A binder for this site on the sulfatase had to cover exposed valines and aromatic rings while also accommodating the acidic and basic side chains that lie among them, across several strands and their neighbouring loops. The binder examined was a 69-residue minibinder that faced this mixed surface mainly with its second helix, while its first helix lay against a target loop. No binding was measured; all structures and outcomes were computed predictions.

Target sequence: MRGRDRHEGTSTGMLSEWSAECGADDPVLVVPWSSPDGELEWVDLREDPYALDDIHEANDHPALMAALRALNGPRSPVFTAKCDVWTMDSDELEAARMELMVEDAVATAGMVSYIDMVWRERTIFASRPRMEQMLYRLDRMAVELSYSLAQVEYILRPAVVELEGAVGEGFAVTLYVKAVGVDEAEAAERWDEALRAVTALLRAKELLGR

Starting binder sequence: SKELEEAKAAREKLKKEFAAFVAQAKEDEENGDSGISSSSRRYLTSRTIDTFQQRLLQLRLLIEALEAQ

A model of the two together, with the target as the first chain:
Amino acid sequence: MRGRDRHEGTSTGMLSEWSAECGADDPVLVVPWSSPDGELEWVDLREDPYALDDIHEANDHPALMAALRALNGPRSPVFTAKCDVWTMDSDELEAARMELMVEDAVATAGMVSYIDMVWRERTIFASRPRMEQMLYRLDRMAVELSYSLAQVEYILRPAVVELEGAVGEGFAVTLYVKAVGVDEAEAAERWDEALRAVTALLRAKELLGR
Amino acid sequence: SKELEEAKAAREKLKKEFAAFVAQAKEDEENGDSGISSSSRRYLTSRTIDTFQQRLLQLRLLIEALEAQ
Repeated sequence: MRGRDRHEGTSTGMLSEWSAECGADDPVLVVPWSSPDGELEWVDLREDPYALDDIHEANDHPALMAALRALNGPRSPVFTAKCDVWTMDSDELEAARMELMVEDAVATAGMVSYIDMVWRERTIFASRPRMEQMLYRLDRMAVELSYSLAQVEYILRPAVVELEGAVGEGFAVTLYVKAVGVDEAEAAERWDEALRAVTALLRAKELLGR
Repeated sequence: SKELEEAKAAREKLKKEFAAFVAQAKEDEENGDSGISSSSRRYLTSRTIDTFQQRLLQLRLLIEALEAQ
């Protein structure tokens, strides 16, 4: 009864974890948002999927484009707010190697993205216990993925959402997906695959609860 | 009221600070040889935008409450 390998001799699953940043000093995610000069603003991709062309971060990254399209699609449990994608600097790469327990030679480049996500169902959005249970389920689902050079982190955050003139307080999730490789091309390929896999988990019927 | 005028002034000051931050962040991206569109910078920019938006929302709600008196 002391077995620790639940993957039956395969490599370890994708590293997954969640945490909460819901203290008094933690930033609150606000939707919609815009800068005062209108140069930066939230785009509701549920209403206008062609607005993806206005998201510069997605233009060069097909996996991010696909994730945004899927997460904002008609059967998705969430919609998105901010996102970004970048290559790891040396400090991030060193931290990722330590977290993934890999040698320098297999991880000389890395790629990371985040997507802010808001649950559409009001009773889930407004409930910290339900949001935490959702993240617990996502963690458990992610360990079933055989993907040893990538990781996912879910950060639970307070949120304020104002749509159609109504302000609601609740909780959102910032999704981080990270991957490493022997060079930038391999890191990007692994990141691409990891992001697509995590997006599929978010849309899985087991998560949506029937 | 004096409270209402102070809240409006605070909102205008905050809008100017936010606009300056956005302009600086955009300039830093365009000058990329500084060259650290580092992950830390992008993470801090996202968190800073959240903070500005939260403070602006709080001021808007305060102003609306004061105007309702």

Each trial made one or more swaps in the baseline, the best design up to that point, and was compared with it. Swaps always refer to binder residues, and they were carried forward only where stated.

With R60→K in helix 2, binding to the target was predicted to be comparable to that of the starting baseline. Arginine had formed a salt bridge with target E162, and lysine preserved it, suggesting that either positive group could serve this carboxylate.

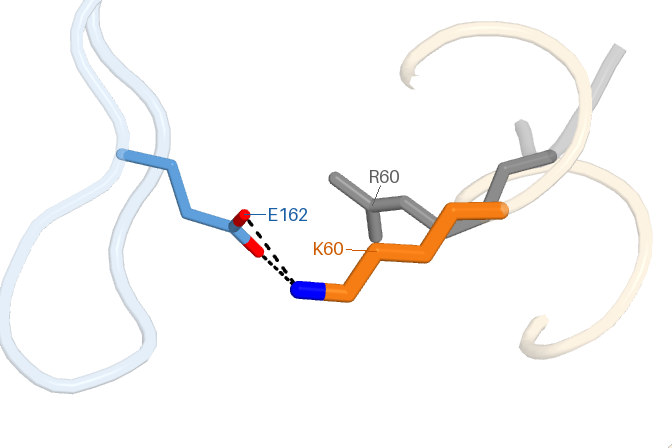
R60→K beside target E162, with the old side chain in gray, the new one in orange and target residues in blue. Dashes in these pictures mark polar contacts in a single prediction; the text counts only contacts that most of the models share.

For the A19→I variant, the computed binding result was parity with the baseline. Alanine in helix 1 had only grazed target P36, whereas isoleucine rested against both P36 and D37. The added contact with this loop brought no evident benefit.

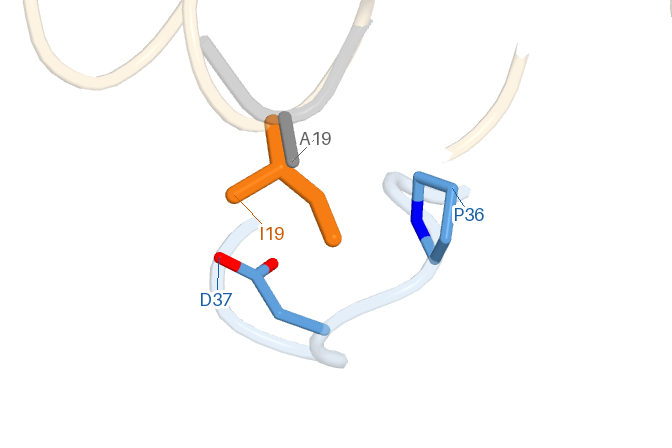
A19→I with target P36 and D37.

Carrying D50→F and Q54→I, the modelled complex appeared far less stable than the baseline. In helix 2, binder D50 had formed salt bridges with target K82 and R157, and binder Q54 had hydrogen-bonded to the backbone of target V28. Neither hydrophobic replacement could supply such bonds. The variant could not be placed reliably, so its contacts were unknown.

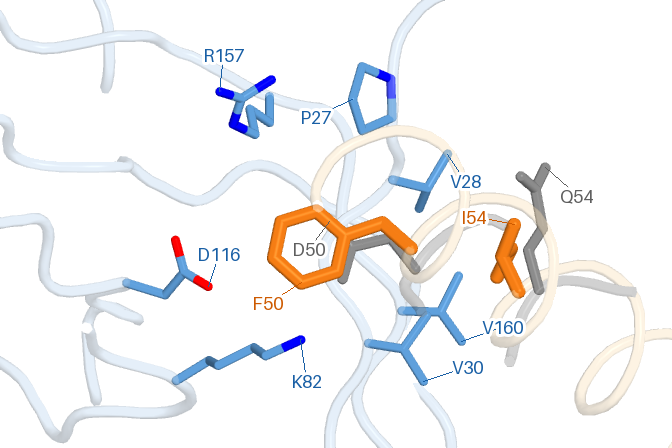
D50→F and Q54→I with target P27, V28, V30, K82, D116, R157 and V160.

Introduced together, F18→L and D50→H were a large setback for predicted binding. Binder F18, in helix 1, had lain against target S35 and P36, and no dependable binding geometry emerged after the swaps. Histidine is polar but cannot offer aspartate's negative charge to target K82 and R157. That was a plausible cause, although the smaller side chain at binder position 18 may have contributed.

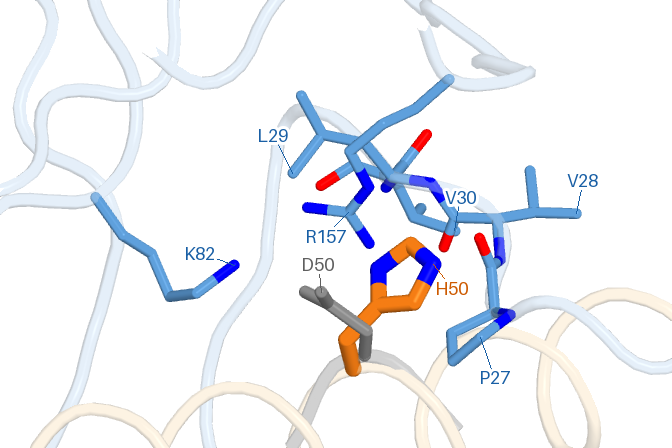
D50→H, with the variant laid onto the earlier design's pose, among target P27, V28, L29, V30, K82 and R157.

Relative to the baseline, S38→R and Q54→H made the design a better predicted binder. Early in helix 2, serine had scarcely reached target D89, while the longer arginine hydrogen-bonded to target T87. Histidine gave up glutamine's bond to the backbone of target V28 but lay against both V28 and V30. Either the new polar contact or the wider cover of the valines could have helped. Both swaps entered the baseline.

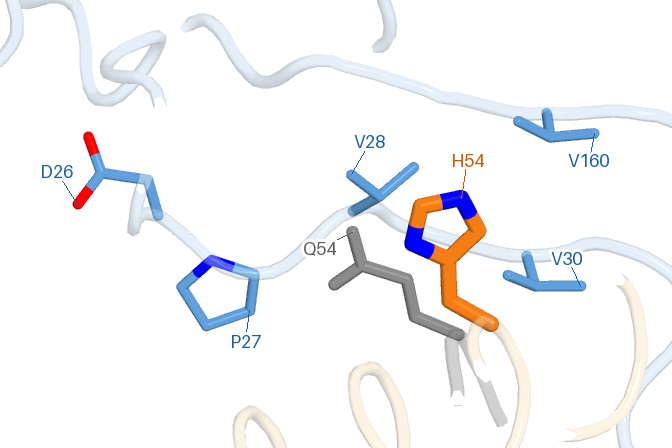
Q54→H with target D26, P27, V28, V30 and V160.

Y43→R in helix 2 left predicted binding flat against the baseline. Tyrosine's hydrogen bond to target E21 gave way to salt bridges with target E92 and E153 and packing against Y176. The arginine also came near target K178, and repulsion between these positive groups may have offset the new pairings.

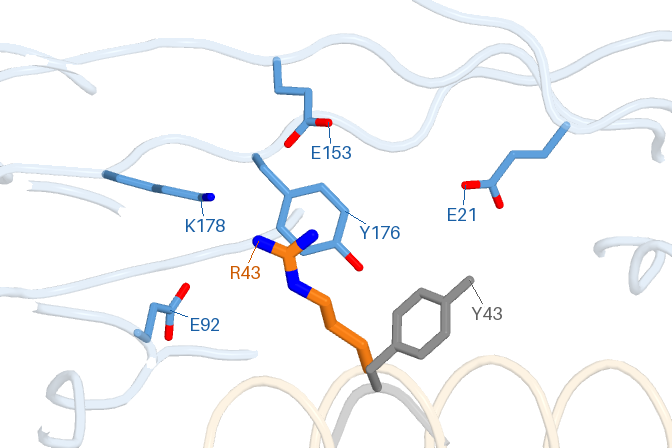
Y43→R with target E21, E92, E153, Y176 and K178.

When D50→I was made alone, binding was expected to be far poorer. The aspartate had touched target L29 and paired with K82 and R157; with isoleucine, the binder had no trustworthy placement. This swap isolated position 50 and supported the inference that those basic target residues needed a negative partner, which phenylalanine and histidine had also failed to provide.

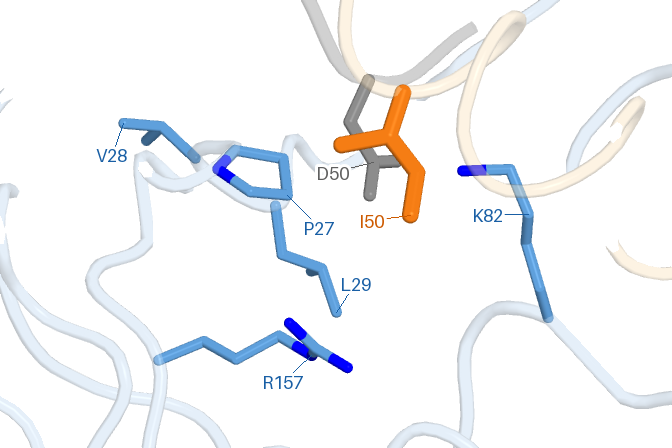
D50→I with target P27, V28, L29, K82 and R157.

For the variant with R38→T and Y43→N, predicted binding was on a par with the baseline. Threonine lost arginine's hydrogen bond to target T87 and only brushed that region. Asparagine exchanged tyrosine's bond to target E21 for one to Y176, and packed against target W86 and Y176. The changes may have cancelled, or each may have mattered little.

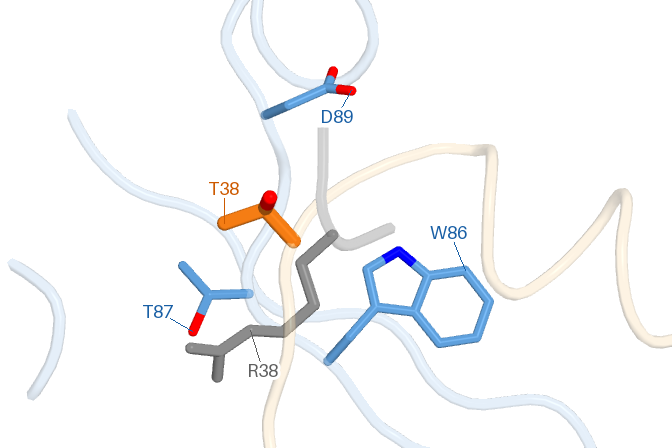
R38→T, with the old binder laid onto the new pose, near target W86, T87 and D89.

Carrying F18→V, the modelled complex appeared more stable than the baseline. Valine contacted target P36 as phenylalanine had, but the binder shifted. Binder V22 reached target D37, binder S46 hydrogen-bonded to target K82, and binder I49 met target W33. Meanwhile, binder S39 lost its hold on target E92, and binder R42 its salt bridge with target D84. The benefit may have come from this repositioning, and the variant became the baseline.

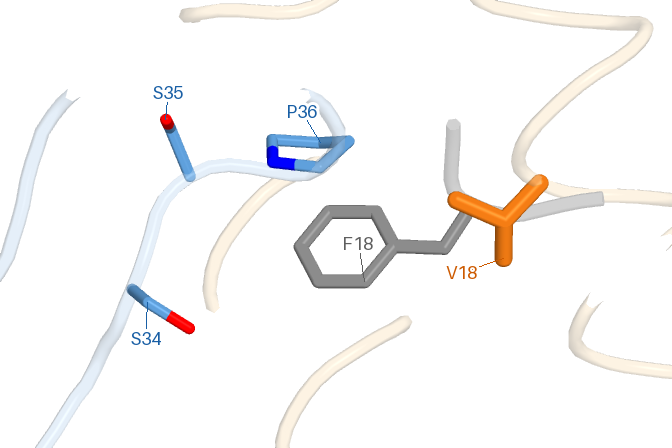
F18→V with target S34, S35 and P36.

Introduced into this binder, V22→K and Q53→L were a severe setback for computed binding. In helix 1, lysine replaced valine's packing against target P36 and D37 with a salt bridge to D37. In helix 2, leucine kept contact with target W33 but lost glutamine's contact with V30 and its hydrogen bond to the S34 backbone. The binder also moved. The missing bond was a plausible cause, though the swaps were not separated.

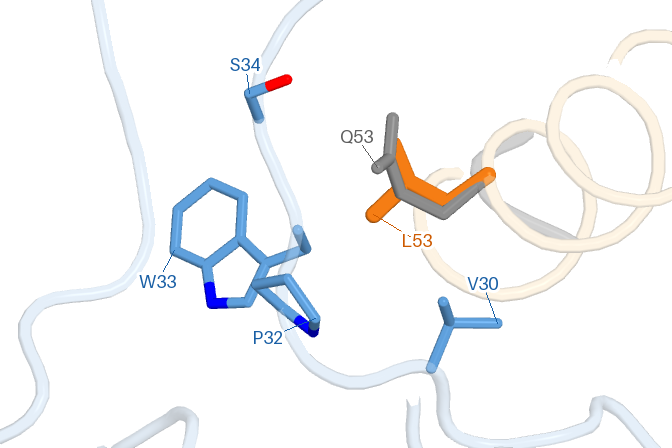
Q53→L with target V30, P32, W33 and S34.

Compared with the baseline, V22→L and R38→T gave a poorer predicted binder. Valine had sat against target P36 and D37, but leucine only skimmed S35 and D37 in a shifted complex. Neither residue at binder position 38 held a consistent target contact. Looser packing on the loop may have contributed, but the contacts did not settle which swap was responsible.

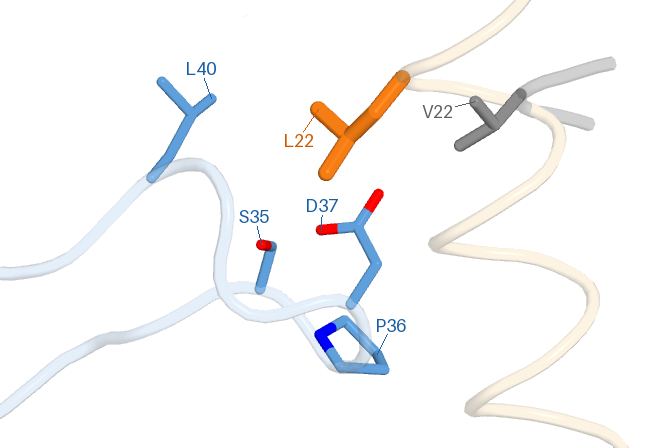
V22→L with target S35, P36, D37 and L40.

V22→L with R42→K left expected binding level with the baseline. Leucine retained contact with target P36 but not D37. In helix 2, where arginine had lacked a stable partner, lysine formed a salt bridge with target D84 and lay against W86. As the binder shifted, its R38 regained target T87 and its S46 lost the bond to target K82, so gains and losses may have balanced.

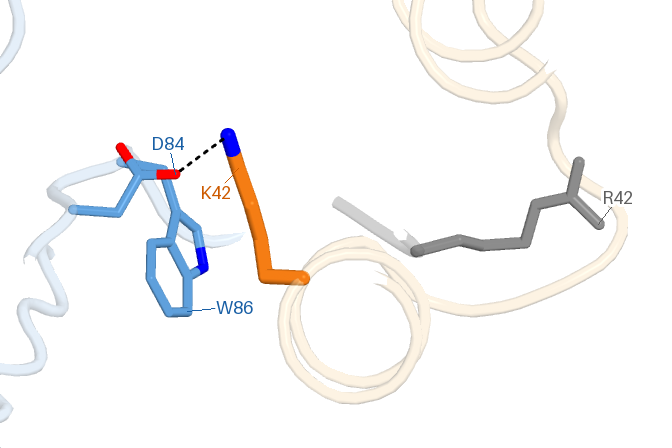
R42→K, with the old binder laid onto the new pose, beside target D84 and W86.

With Q53→I alone, binding was predicted to be far poorer. Isoleucine still covered target V30 and W33, but its side chain could not hydrogen-bond to the S34 backbone. The binder moved, and its S46 lost contact with target K82 and Y114. Together with the leucine variant, this suggested that glutamine's amide helped locate helix 2 in a way that hydrophobic packing could not.

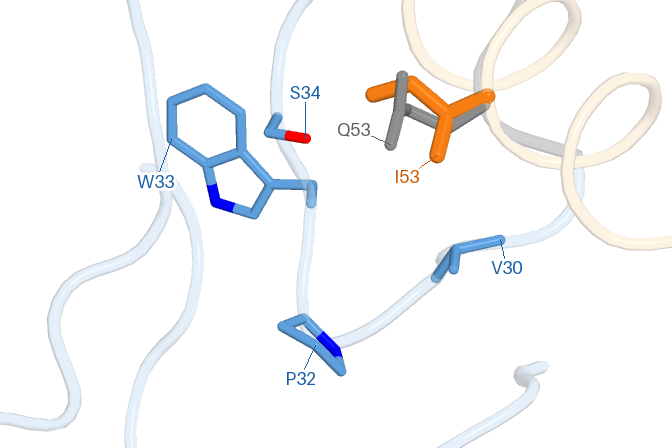
Q53→I with target V30, P32, W33 and S34.

For the variant with L4→K and Y43→R, the computed binding result was a large loss relative to the baseline. Binder position 4, in helix 1, had no persistent target contact before or after. At binder position 43, tyrosine had touched target D37, whereas arginine met W86 and Y176, paired with E92 and approached the like-charged K178. Since Y43→R had been neutral on an earlier baseline, either L4→K or the altered setting may have mattered; the contacts left this unresolved.

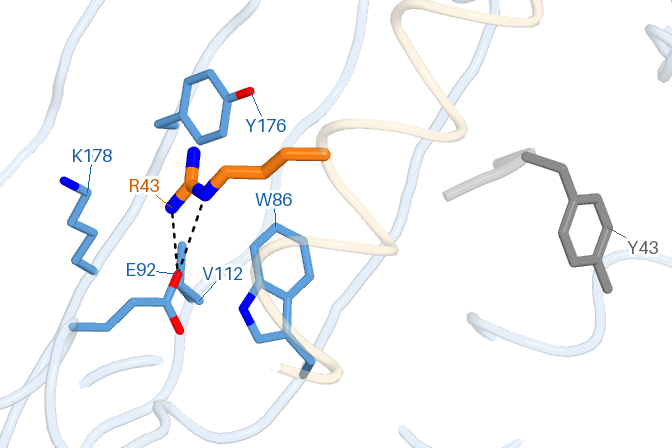
Y43→R, with the old binder laid onto the new pose, among target W86, E92, V112, Y176 and K178.

Carrying V18→F and R42→K, the complex was modelled as more stable than the baseline. The restored phenylalanine covered target S35 as well as P36. Lysine, unlike the arginine it replaced, paired with target D84 and packed against W86, an arrangement suited to a charged tip on a hydrocarbon stem. The binder shifted, bringing its A19 onto target P36 and its R38 into hydrogen bonds with target T87 and D89. Both swaps were carried forward, without this trial separating their effects.

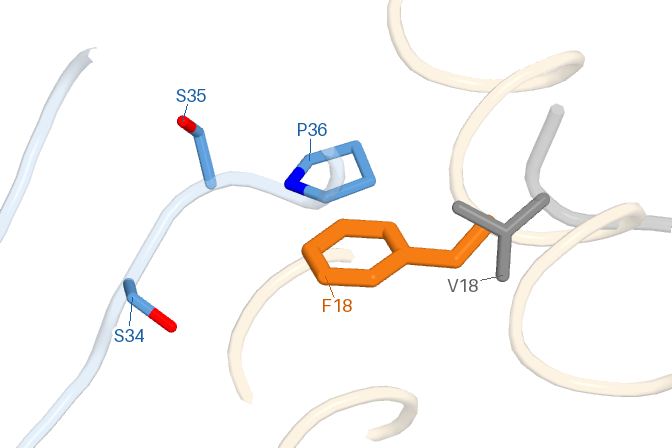
V18→F with target S34, S35 and P36.

Introduced together, K42→I and R60→M were a setback for predicted binding. Isoleucine lay against target D84, W86 and Y114 but forfeited the salt bridge to D84. Methionine hardly reached target E162, with which arginine had paired. Removing positive partners for these acids probably cost more than the extra packing returned, although each swap's share was unknown.

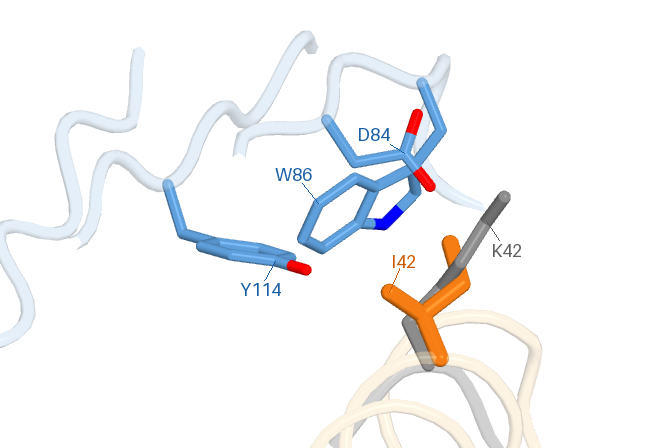
K42→I with target D84, W86 and Y114.

Relative to the baseline, S39→R made the design a poorer predicted binder. The small serine in helix 2 had fitted against target W86 and E92 and hydrogen-bonded to both. Arginine kept a backbone hydrogen bond to target E92 and gained a salt bridge with E153, but it left W86 and approached the positive K178. The new pairing apparently did not make up for the lost fit and possible repulsion.

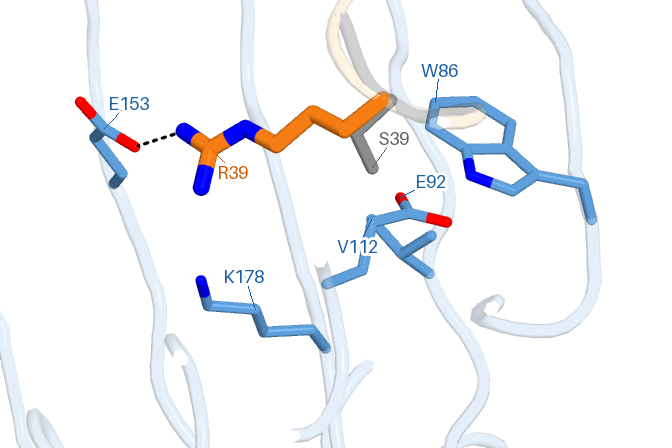
S39→R with target W86, E92, V112, E153 and K178.

Q53→V with H54→W brought computed binding down from the baseline. Valine retained contact with target V30 and W33 but lost the bond to the S34 backbone. Tryptophan covered target V28 and V30, as histidine had, and extended to V160. The decline agreed with the other hydrophobic replacements of binder Q53, while tryptophan's own effect remained undetermined.

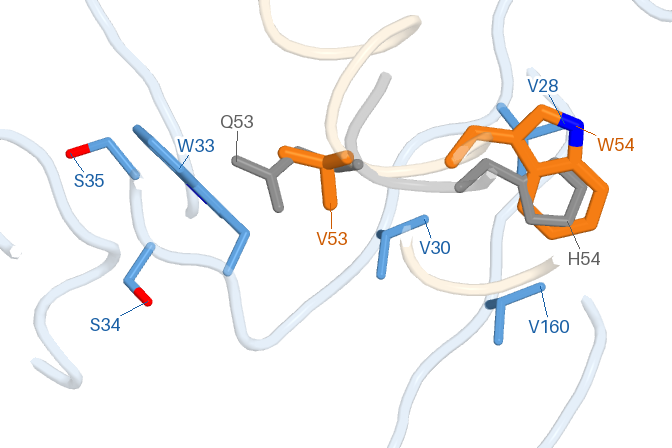
Q53→V and H54→W with target V28, V30, W33, S34, S35 and V160.

The best design overall was the baseline established by V18→F and R42→K. It differed from the start by S38→R, R42→K and Q54→H, and its predicted binding was far better.

Final binder sequence: SKELEEAKAAREKLKKEFAAFVAQAKEDEENGDSGISRSSRKYLTSRTIDTFQHRLLQLRLLIEALEAQ

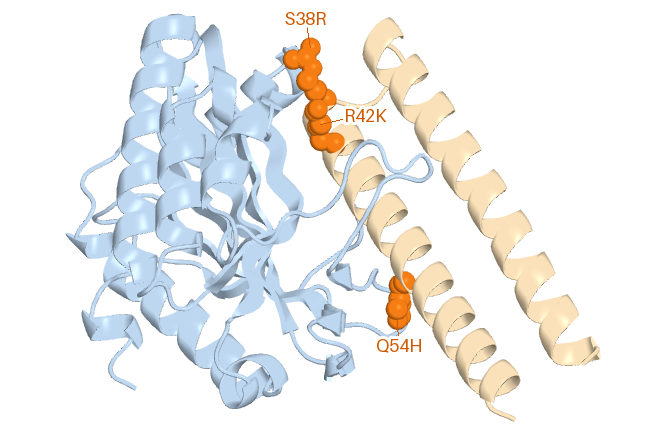
The whole final complex, with the target in pale blue, the binder in pale orange and side chains that differ from the start as orange spheres.

The predictions favored an interface carried by helix 2, with polar groups matched to specific partners. The clearest preferences were for aspartate at binder position 50, facing target K82 and R157, and glutamine at 53, bonding to the target S34 backbone beside V30 and W33. At binder position 39, a small hydrogen-bonding serine suited target W86 and E92. The favored design also had lysine at 42 for target D84 and a positive residue at 60 for target E162, where arginine and lysine performed alike. Binder R38, at target T87, and binder H54, over target V28 and V30, were supported as a pair.

Helix 1 supplied nonpolar contact with target P36 through binder positions 18, 19 and 22, with no consistent reward for greater bulk. The predictions argued against replacing binder D50 or Q53 with hydrophobic residues, removing the charges at binder positions 42 and 60 together, or placing arginine at 39 near target K178. Extra packing or a new salt bridge was generally a poor exchange for a polar contact that already fitted.